# Editing a minibinder against PhoU

PhoU is a bacterial accessory protein of the phosphate-specific transport system. The site in question is an almost entirely helical surface, with a charged, polar region at one end and a more hydrophobic patch at the other.

Target sequence: MKSQFTEQLANLEKLVIEMGSLVEKQVNDVIVSLINRDEALAKTVIENDKKVDLLEVTIDEEVLNILALHQPVAFDLRDIIGISKINGDLERISDHAQNIAESAKFIVKNNYQGTLGVIPKMSEVVQAMLKDAIDSFIHKDVDMALSVCKRDDEIDKMNKHLFADILANMIKDPNTIPMSLELIRISKNLERIADLCTNISEDVVFIRNAKSIKHAREQEELKKNISG

Starting binder, 84 residues: RRDRDRDRRRRFDDDDDDDDLYEELRYYSFNYPEFQEALLKFLKFFKNNGEITEDDIEEFLKQFDPPAYPGLFYLFKQFLEALR

Modelled complex:
């Protein structure tokens, strides 16, 4: 017969998996809305944020309830703290998806027909990172989690390339400035989602390995410092 | 419109501030030709000078010395950080 603690922890993990599925769908829908200029889908993403908000609060309350009732230690405490961190990161990803949905609505409202540049490719990479980050939690897969962290550099490089192209275009044709700033805004929100995917992956490793992964970014910085 | 009351638990979280600044930049870029001119001069300065500091932003903004552009320093600082 399972203890009450074991049942409550299993329920908490199920809630976080549900949160991950909901946020993954939001990110997919917002990317589709942006690329296809689908204002109705963008509005749906914005209107559905209440589900994410309610689930985030429900998970937070369950974390507090488990901690207060059972005072878990060692691996169980690590699980619960890691889940709480993942919950916060998922809610932040939802916020950035909503920002992109507002940008998608704005692009349709202003009848912008120009290129999105590298944004569709960035979106593909970010979407894959999010899927793998969530799957790494579901499957307790540390190697998958670590692979997500390595892909953040690709997003950073795409973002810088986009900025350079947009800067050149704004100088050449100042009438593009308002929409160019919106493209930059979209790119920054995508970069933030990618950063949060690496945070989720670090939280998965925190749960599984008893060691902090925060040095992973230090190792990536050491590799980048080879030309110095 | 998002409910931002939930973000109070994340004191000094700059992600929401960054997005608000981009919304403000877009608003000014649509409504104020003087802002577009200032932004273009900054972008040309940035393109020509590879490494730009906060002091360089201050020096650049001295040529515009207008109270009509409140917070341009902070917007250009945020814009520079976004472009790095």
């Amino acid at each position: 017969m399972k203890s009450q603690f074991t049942e409550q922890l299993a329920n908490l993990e199920k809630l976080v998996i549900e949160m991950g599925s909901l946020v993954e769908k939001q990110v997919n829908d917002v990317i589709v809305s942006l690329i296809n200029r689908d204002e109705a889908l963008a509005k749906t993403v914005i209107e559905n944020d209440k589900k994410v908000d309610l689930l985030e609060v429900t998970i937070d309350e369950e974390v507090l309830n488990i901690l207060a009732l059972h005072q878990p230690v060692a691996f169980d405490l690590r699980d619960i703290i890691g889940i709480s961190k993942i919950n916060g990161d998922l809610e932040r990803i939802s916020d950035h998806a909503q920002n992109i949905a507002e940008s998608a609505k704005f692009i349709v409202k202003n009848n912008y027909q120009g290129t999105l540049g590298v944004i569709p490719k960035m979106s593909e990479v970010v979407q894959a990172m999010l899927k793998d980050a969530i799957d790494s939690f579901i499957h307790k897969d540390v190697d998958m989690a670590l692979s997500v962290c390595k892909r953040d550099d690709e997003i950073d490089k795409m973002n810088k390339h986009l900025f350079a192209d947009i800067l050149a275009n704004m100088i050449k044709d100042p009438n593009t400035i308002p929409m160019s700033l919106e493209l930059i805004r979209i790119s920054k929100n995508l970069e933030r989602i990618a950063d949060l995917c690496t945070n989720i992956s670090e939280d998965v490793v925190f749960i599984r390995n008893a060691k902090s992964i925060k040095h992973a970014r230090e190792q990536e910085e050491l590799k980048k410092n080879i030309s110095g | 419109r998002r409910d931002r009351d939930r973000d109070r638990r994340r004191r000094f979280d700059d992600d929401d501030d960054d997005d608000d600044l981009y919304e403000e930049l877009r608003y000014y870029s649509f409504n104020y030709p003087e802002f577009q001119e200032a932004l273009l001069k900054f972008l040309k300065f940035f393109k020509n000078n590879g490494e730009i500091t906060e002091d360089d932003i201050e020096e650049f903004l001295k040529q515009f010395d207008p109270p009509a552009y409140p917070g341009l320093f902070y917007l250009f600082k945020q814009f520079l950080e976004a472009l790095r």

All structures here are predicted, and every change in binding is a model's assessment of those structures, not a measurement. Each candidate is made from, and compared with, the baseline, meaning the best design so far. Edits are always to the binder.

## Helix 2 and the surface around target Arg185

The first edit is Glu23Arg, in helix 2, where the glutamate forms a salt bridge with target Arg185. The charge reversal is predicted to strengthen binding, and it becomes the baseline. Arg23 still lies against Arg185, now positive beside positive, so the local chemistry does not explain the gain. The binder does shift, bringing its Leu25 onto target Leu181 and its Arg26 onto target Pro178 while helix 5 gives up some contacts. The new seating may be what helps.

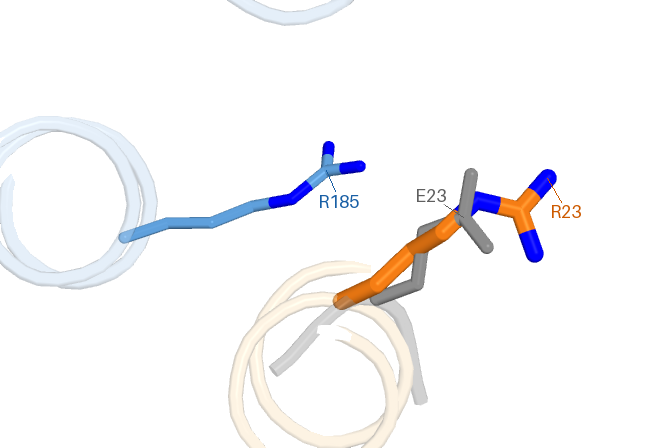
Glu23Arg beside target Arg185, with the old side chain in gray, the new one in orange and target residues in blue. Here and below, any dashes link polar atoms that lie close in one sampled model; only those that persist from model to model count as bonds in the text.

Next comes Arg8Lys/Asp19Asn/Arg23His. Arg8, in a loop, has no lasting partner. Asp19 hydrogen-bonds to target Asn99 and Asn189 and pairs with target Arg185, which Arg23 also touches. Predicted binding weakens sharply, and the model cannot place the binder reliably. Asparagine has roughly aspartate's shape without its charge, so a lost salt bridge is one possible cause, though the edits cannot be separated.

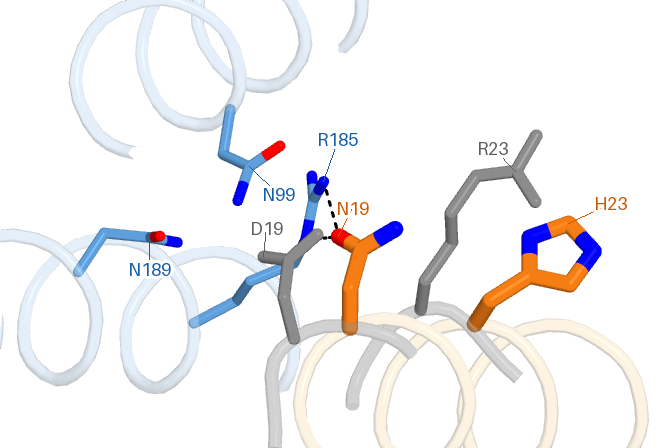
Asp19Asn and Arg23His with target Asn99, Arg185 and Asn189.

Arg26Gln/Phe46His/Phe79Ile touches three helices. Arg26 rests on target Phe106 and Pro178 and forms a salt bridge with Glu182. Phe46 contacts target Leu167, while Phe79 has no regular partner in this baseline. The set is predicted to weaken binding greatly, leaving the binder's position uncertain. Glutamine cannot supply the charge that complements Glu182, and replacing two phenylalanines might also unsettle the binder's fold.

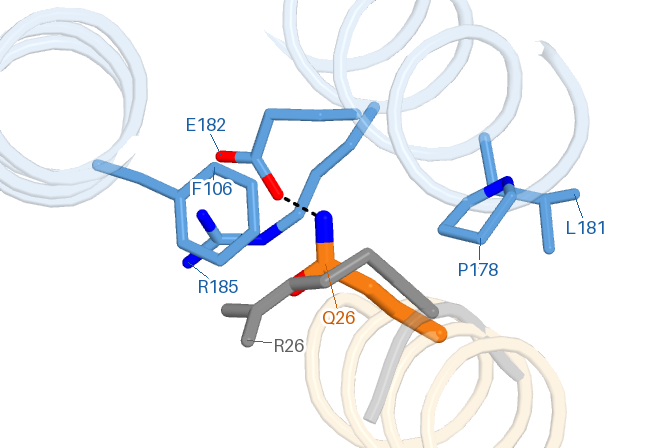
Arg26Gln among target Phe106, Pro178, Leu181, Glu182 and Arg185.

Arg2Lys/Arg8Glu/Arg26Tyr changes the same Arg26, along with two arginines that make no lasting target contact. Modelled binding is again far weaker, with no trustworthy complex. Tyrosine offers a large surface but no positive charge. Both replacements of Arg26 thus fit a need for the Glu182 salt bridge, although neither is tested alone.

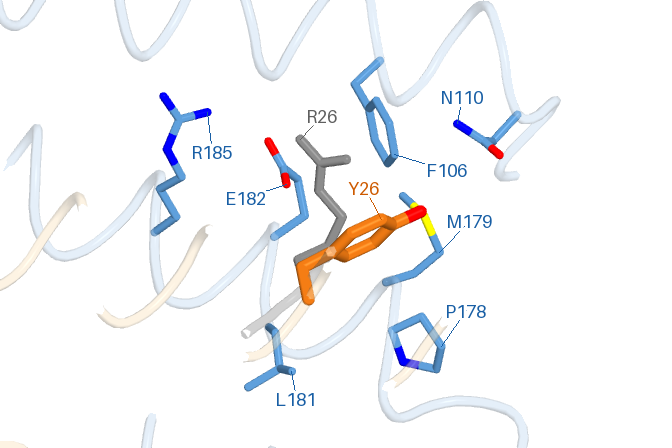
Arg26Tyr with target residues including Phe106, Pro178, Glu182 and Arg185.

## The flanks and the polar center

In Arg2His/Lys44Glu/Leu83Glu, Arg2 starts without a partner, Lys44 in helix 3 leans on target Ile171, and Leu83 in helix 5 meets target Phe163. These edits are predicted to weaken binding. None of the new residues holds on to the target, and the binder shifts, taking its Asp15 away from target Arg92 and His96. Carboxylates are probably poor company for the isoleucine and phenylalanine on this flank.

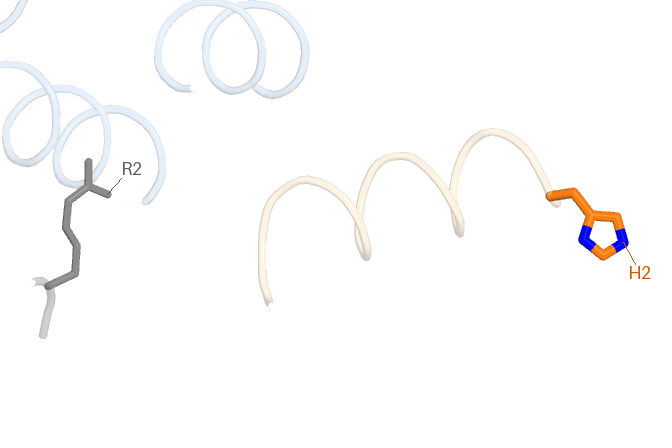
Arg2His, with the old binder laid onto the new pose and no target residue near enough to draw.

Asp19Gln is a single edit to the aspartate that links target Asn99, Arg185 and Asn189. By itself it is predicted to weaken binding severely, and no dependable arrangement emerges. Glutamine can still form hydrogen bonds, but it is longer and neutral. Together with the asparagine candidate, this suggests that the site favors a negative charge here.

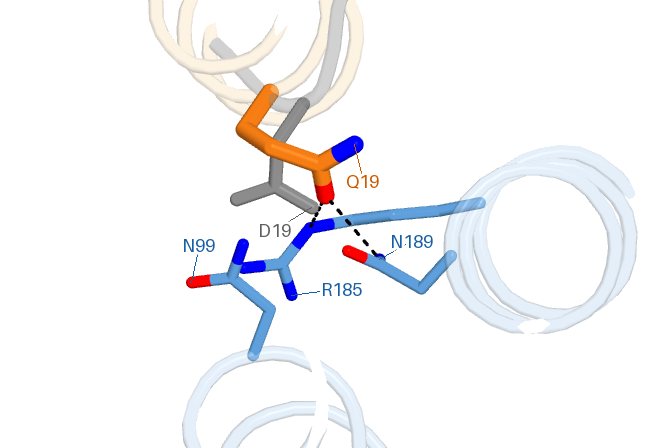
Asp19Gln with target Asn99, Arg185 and Asn189.

Arg9Asn/Gln36Tyr replaces a loop arginine that pairs with target Asp53 and Glu91, and a helix 3 glutamine that touches target Ile177. The prediction is weaker binding. In a shifted complex, Tyr36 lies against target Pro174 and Ile177 and hydrogen-bonds to the Pro174 backbone, whereas Asn9 finds no partner. Losing the loop's salt bridges may outweigh whatever the ring adds.

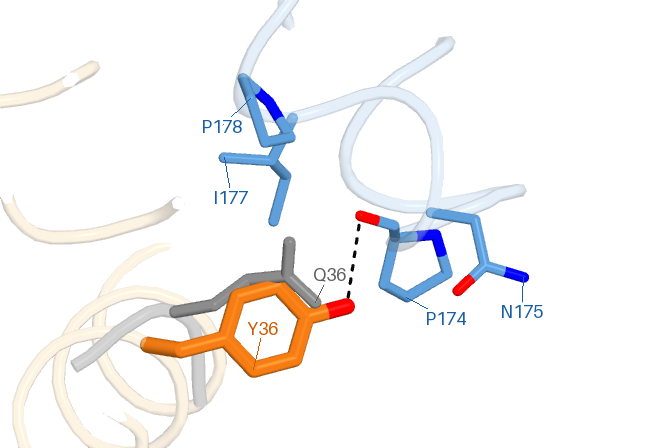
Gln36Tyr near target Pro174, Asn175, Ile177 and Pro178.

Asp15Gln/Tyr22Lys/Lys44Glu alters two central residues and the lysine beside target Ile171. Asp15 pairs with target Arg92 and Arg192 and hydrogen-bonds to His96, while Tyr22 lies across target Ile184, Arg185 and Lys188. Binding is predicted to weaken, and the binder docks differently. Gln15 only grazes target Asp95 and Asn99, Glu44 makes no lasting contact, and Lys22 pairs with target Glu102 while sitting beside the positive Arg185. The new salt bridge apparently cannot make up for the lost charge pairing and aromatic surface.

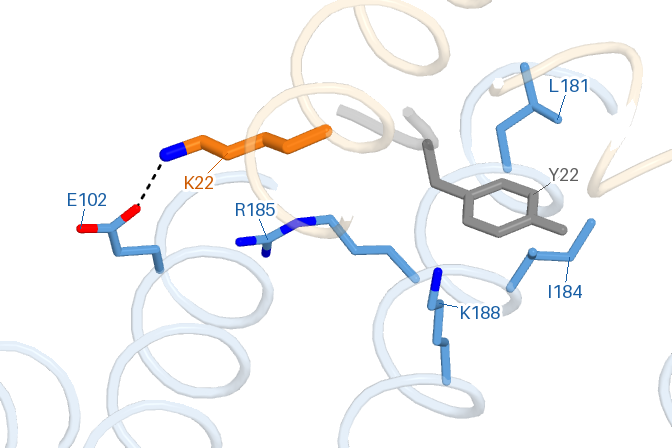
Tyr22Lys with target Glu102, Leu181, Ile184, Arg185 and Lys188.

## The charged region around target Arg92 and Asn99

Phe12Arg/Phe60Leu replaces phenylalanines in helices 2 and 4, neither of which consistently reaches the target. The pair is predicted to strengthen binding, and both edits enter the baseline. Arg12 forms salt bridges with target Glu91 and Asp95, despite lying against the positive Arg92. Nearby, binder Arg9 gains a salt bridge to target Asp89 and a hydrogen bond to the Asn199 backbone. Matching this acidic patch is a plausible reason for the gain, though Leu60, still away from the target, could contribute through the fold.

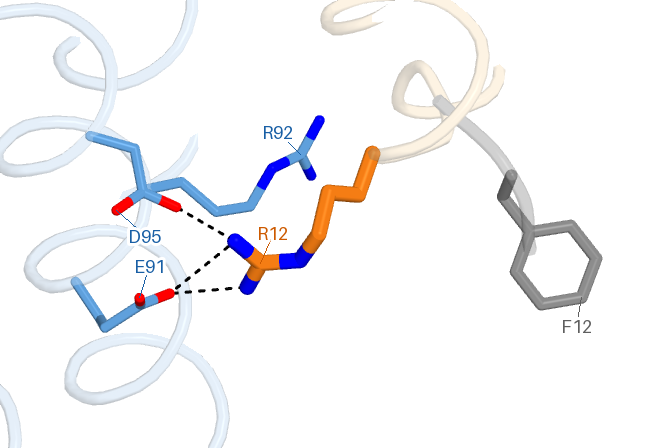
Phe12Arg with target Glu91, Arg92 and Asp95, the old binder laid onto the new pose.

Asp19Gln/Phe79Leu revisits the aspartate paired with target Arg185 and trims a phenylalanine that just brushes target Phe163. Predicted binding drops steeply. This time the glutamine's contacts can be read: it touches target Asn99 and hydrogen-bonds to Arg185 and Asn189, but the salt bridge is gone. Leu79 has no partner, and binder Arg9 loses target Asp89. Neutral hydrogen bonds seem a poor substitute for the charge.

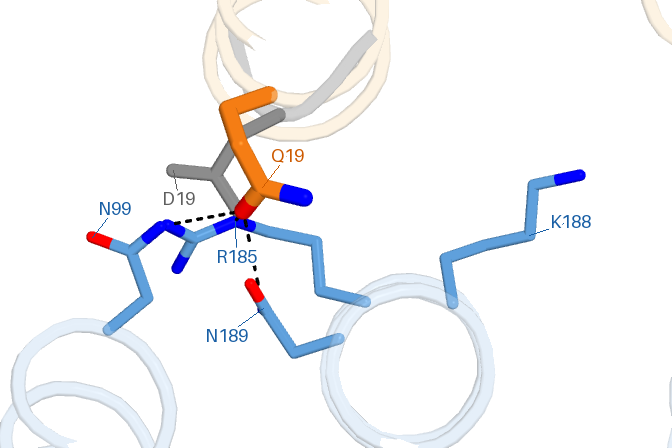
Asp19Gln with target Asn99, Arg185, Lys188 and Asn189.

Asp19Gln/Gln36Leu/Ala82Ile combines that same aspartate edit with changes to Gln36, which touches target Ile177, and Ala82, which has no regular contact. This candidate is predicted to weaken binding. Gln19 again makes hydrogen bonds without a salt bridge, Leu36 keeps the Ile177 contact, and Ile82 reaches target Lys188. The decline is milder than in the preceding candidate, perhaps because new contacts, including binder Arg23 pairing with target Glu102, partly compensate.

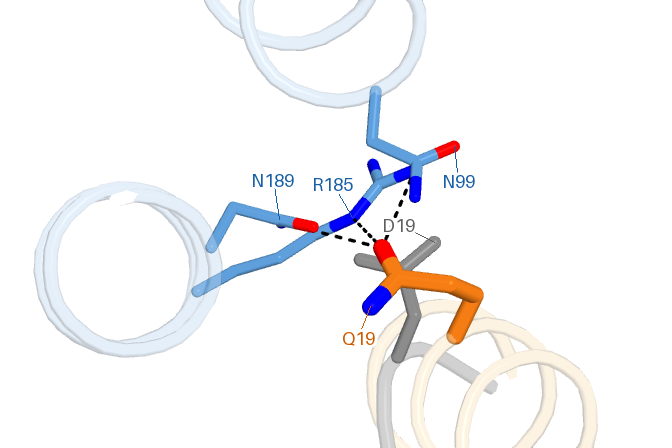
Asp19Gln beside target Asn99, Arg185 and Asn189.

## The hydrophobic patch and its links to the center

Ser29Leu/Gln36Leu puts two leucines near target Ile177. Ser29, in helix 2, only skims that residue, Pro178 and Leu181, while Gln36 rests on it. A large weakening of binding is predicted. Leu29 sits against target Ile177 and Pro178, and Leu36 against Ile177, so the new contacts look suitable and do not explain the result. Binder Tyr22 does lose target Lys188, and binder Arg23 loses Arg185, which may mean that the added bulk disturbs the seating of helix 2.

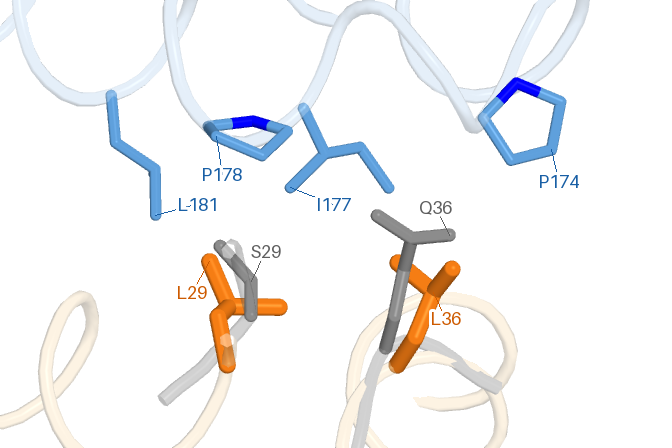
Ser29Leu and Gln36Leu with target Pro174, Ile177, Pro178 and Leu181.

Arg9Thr/Leu25Lys/Phe79Lys spans both ends of the site. Arg9 now pairs with target Asp89 and Asp203 and hydrogen-bonds to the Asn199 backbone. Leu25 contacts target Leu181, and Phe79 brushes target Phe163. The edits are predicted to weaken binding drastically, and the model settles on no convincing complex. Removing the loop's charge could be responsible, as could putting lysines beside hydrophobic target residues.

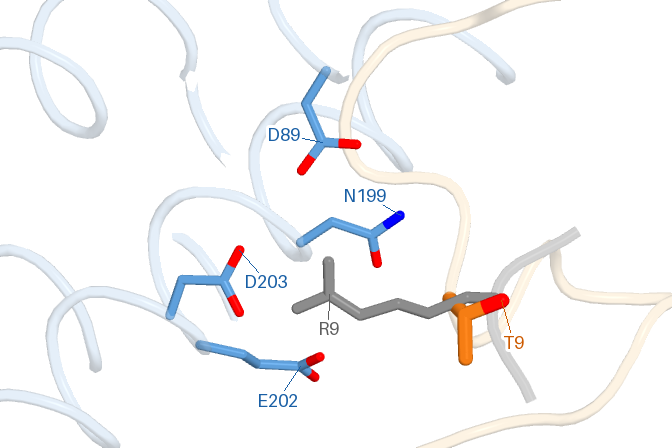
Arg9Thr with target Asp89, Asn199, Glu202 and Asp203, the variant laid onto the earlier design's pose.

Phe46Met/Ala82Ile changes residues in helices 3 and 5 that have no lasting target contact in this baseline. Binding is predicted to be much weaker. Met46 reaches target Phe163 and Leu167, Ile82 has no partner, and binder Leu43 loses target Ile171. These small differences hardly account for so large a loss. Altered packing between the binder's own helices is one possibility.

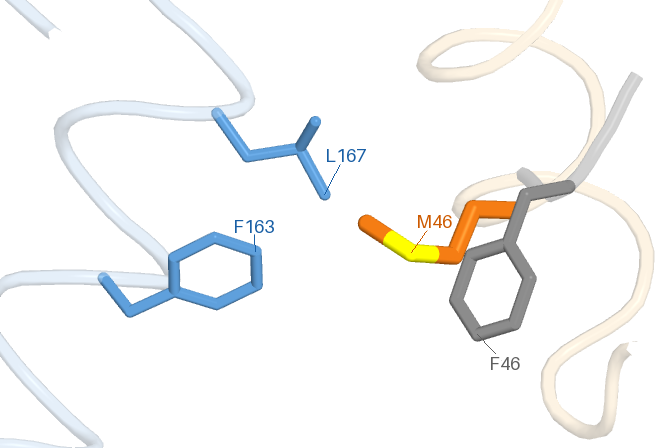
Phe46Met near target Phe163 and Leu167.

Gly50Pro edits a loop residue that makes no regular contact with the target. It is predicted to weaken binding. Pro50 makes none either, yet binder Arg9, far off in the sequence, loses its hold on target Asp89 and its packing with Asn199. Proline cannot adopt many of the backbone angles open to glycine, so the effect may travel through the fold.

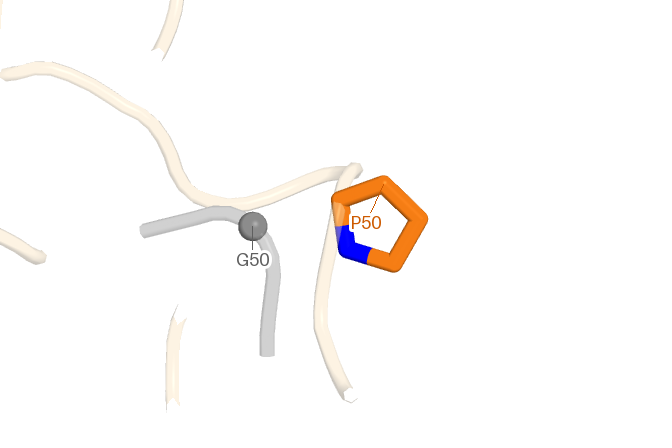
Gly50Pro, with no target residue close enough to be drawn.

Arg23Val/Phe30Ile/Phe79Val introduces three smaller, branched side chains. Arg23 lies against target Arg185, Phe30 covers target Asn110 and Pro178, and Phe79 lightly meets target Phe163. Modelled binding weakens. Val23 still touches Arg185, but Ile30 keeps only Pro178 and Val79 has no partner. Removing the like charge at position 23 is not enough to give a net gain. Reduced coverage may be the cost, and branching next to the backbone also tends to suit helices less well.

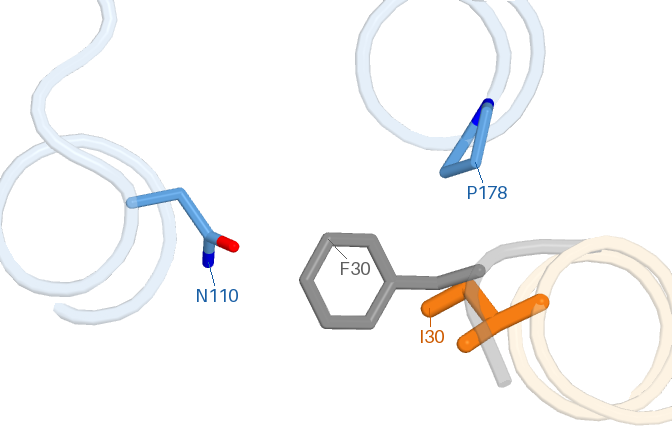
Phe30Ile with target Asn110 and Pro178.

In Leu40Phe/Phe79His/Leu83Phe, the outgoing Leu40 of helix 3 contacts target Ile171 and Pro174. Leu83 rests on target Phe163, which Phe79 only skims. The combination is predicted to strengthen binding and is carried forward. Phe40 extends its reach to target Ile177, Phe83 lies against target Lys160 as well as Phe163, and His79 has no lasting contact. Binder Leu39 also gains target Ile177, though binder Leu43 loses Ile171. Broader rings probably cover this patch better, but no single edit can take the credit.

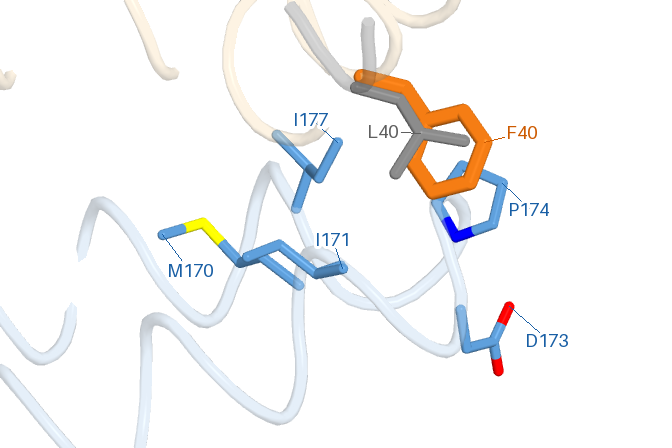
Leu40Phe with target Met170, Ile171, Asp173, Pro174 and Ile177.

Arg2Lys/Asp19Gln/Phe40Leu changes the unpartnered Arg2, the aspartate paired with target Arg185, and the ring spanning target Ile171, Pro174 and Ile177. Predicted binding weakens substantially. Lys2 remains unpartnered, Gln19 hydrogen-bonds without a salt bridge, and Leu40 no longer reaches Ile177. Binder Phe30 also loses target Phe106 and Asn110. Since Asp19Gln caused a large predicted loss alone, this result says little about the separate value of Phe40.

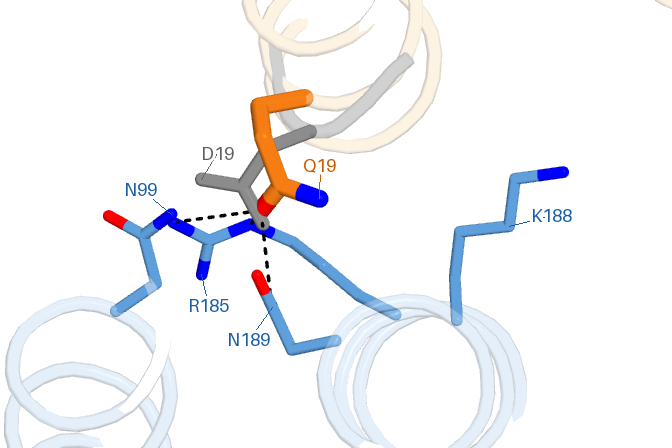
Asp19Gln among target Asn99, Arg185, Lys188 and Asn189.

## What PhoU wants from a binder

The best design overall carries Phe12Arg/Glu23Arg/Leu40Phe/Phe60Leu/Phe79His/Leu83Phe. It is predicted to bind far more strongly than the starting design, and its interface is modelled with confidence.

Final binder: RRDRDRDRRRRRDDDDDDDDLYRELRYYSFNYPEFQEALFKFLKFFKNNGEITEDDIEELLKQFDPPAYPGLFYLFKQHLEAFR

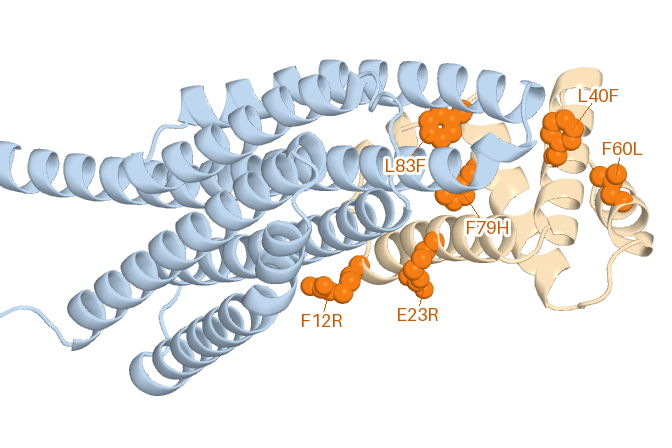
The whole final complex, with the target in pale blue, the binder in pale orange and side chains that differ from the start as orange spheres.

The predictions favor charges matched to each part of the polar region. The clearest case is binder Asp19, facing target Arg185, Asn99 and Asn189, since every candidate with a neutral amide there fares worse. Binder Asp15 and Asp18 extend that acidic face toward target Arg92, Arg192 and Lys188. Arginines suit the target's acidic spots: binder position 9 meets Asp89, Glu202 and Asp203, position 12 meets Glu91 and Asp95, and position 26 meets Glu182. Arginine is also preferred to glutamate at binder position 23, a reminder that an individual salt bridge need not improve the whole interface.

Elsewhere the predictions favor broad nonpolar surfaces. Binder Tyr22 and Leu25 cover target Leu181, Phe30 covers target Phe106 and Pro178, Phe40 spans target Ile171, Pro174 and Ile177, and Phe83 meets target Phe163. Most of these preferences rest on combined edits, so they are less certain than those at positions 19 and 23.

The modelled results argue against neutralizing the paired charges, putting new charges on the hydrophobic patch, or replacing binder Gly50 with proline. They also caution against adding hydrophobic contacts for their own sake, since the candidates with Leu29 or Met46 gain such contacts and are still predicted to bind much more weakly.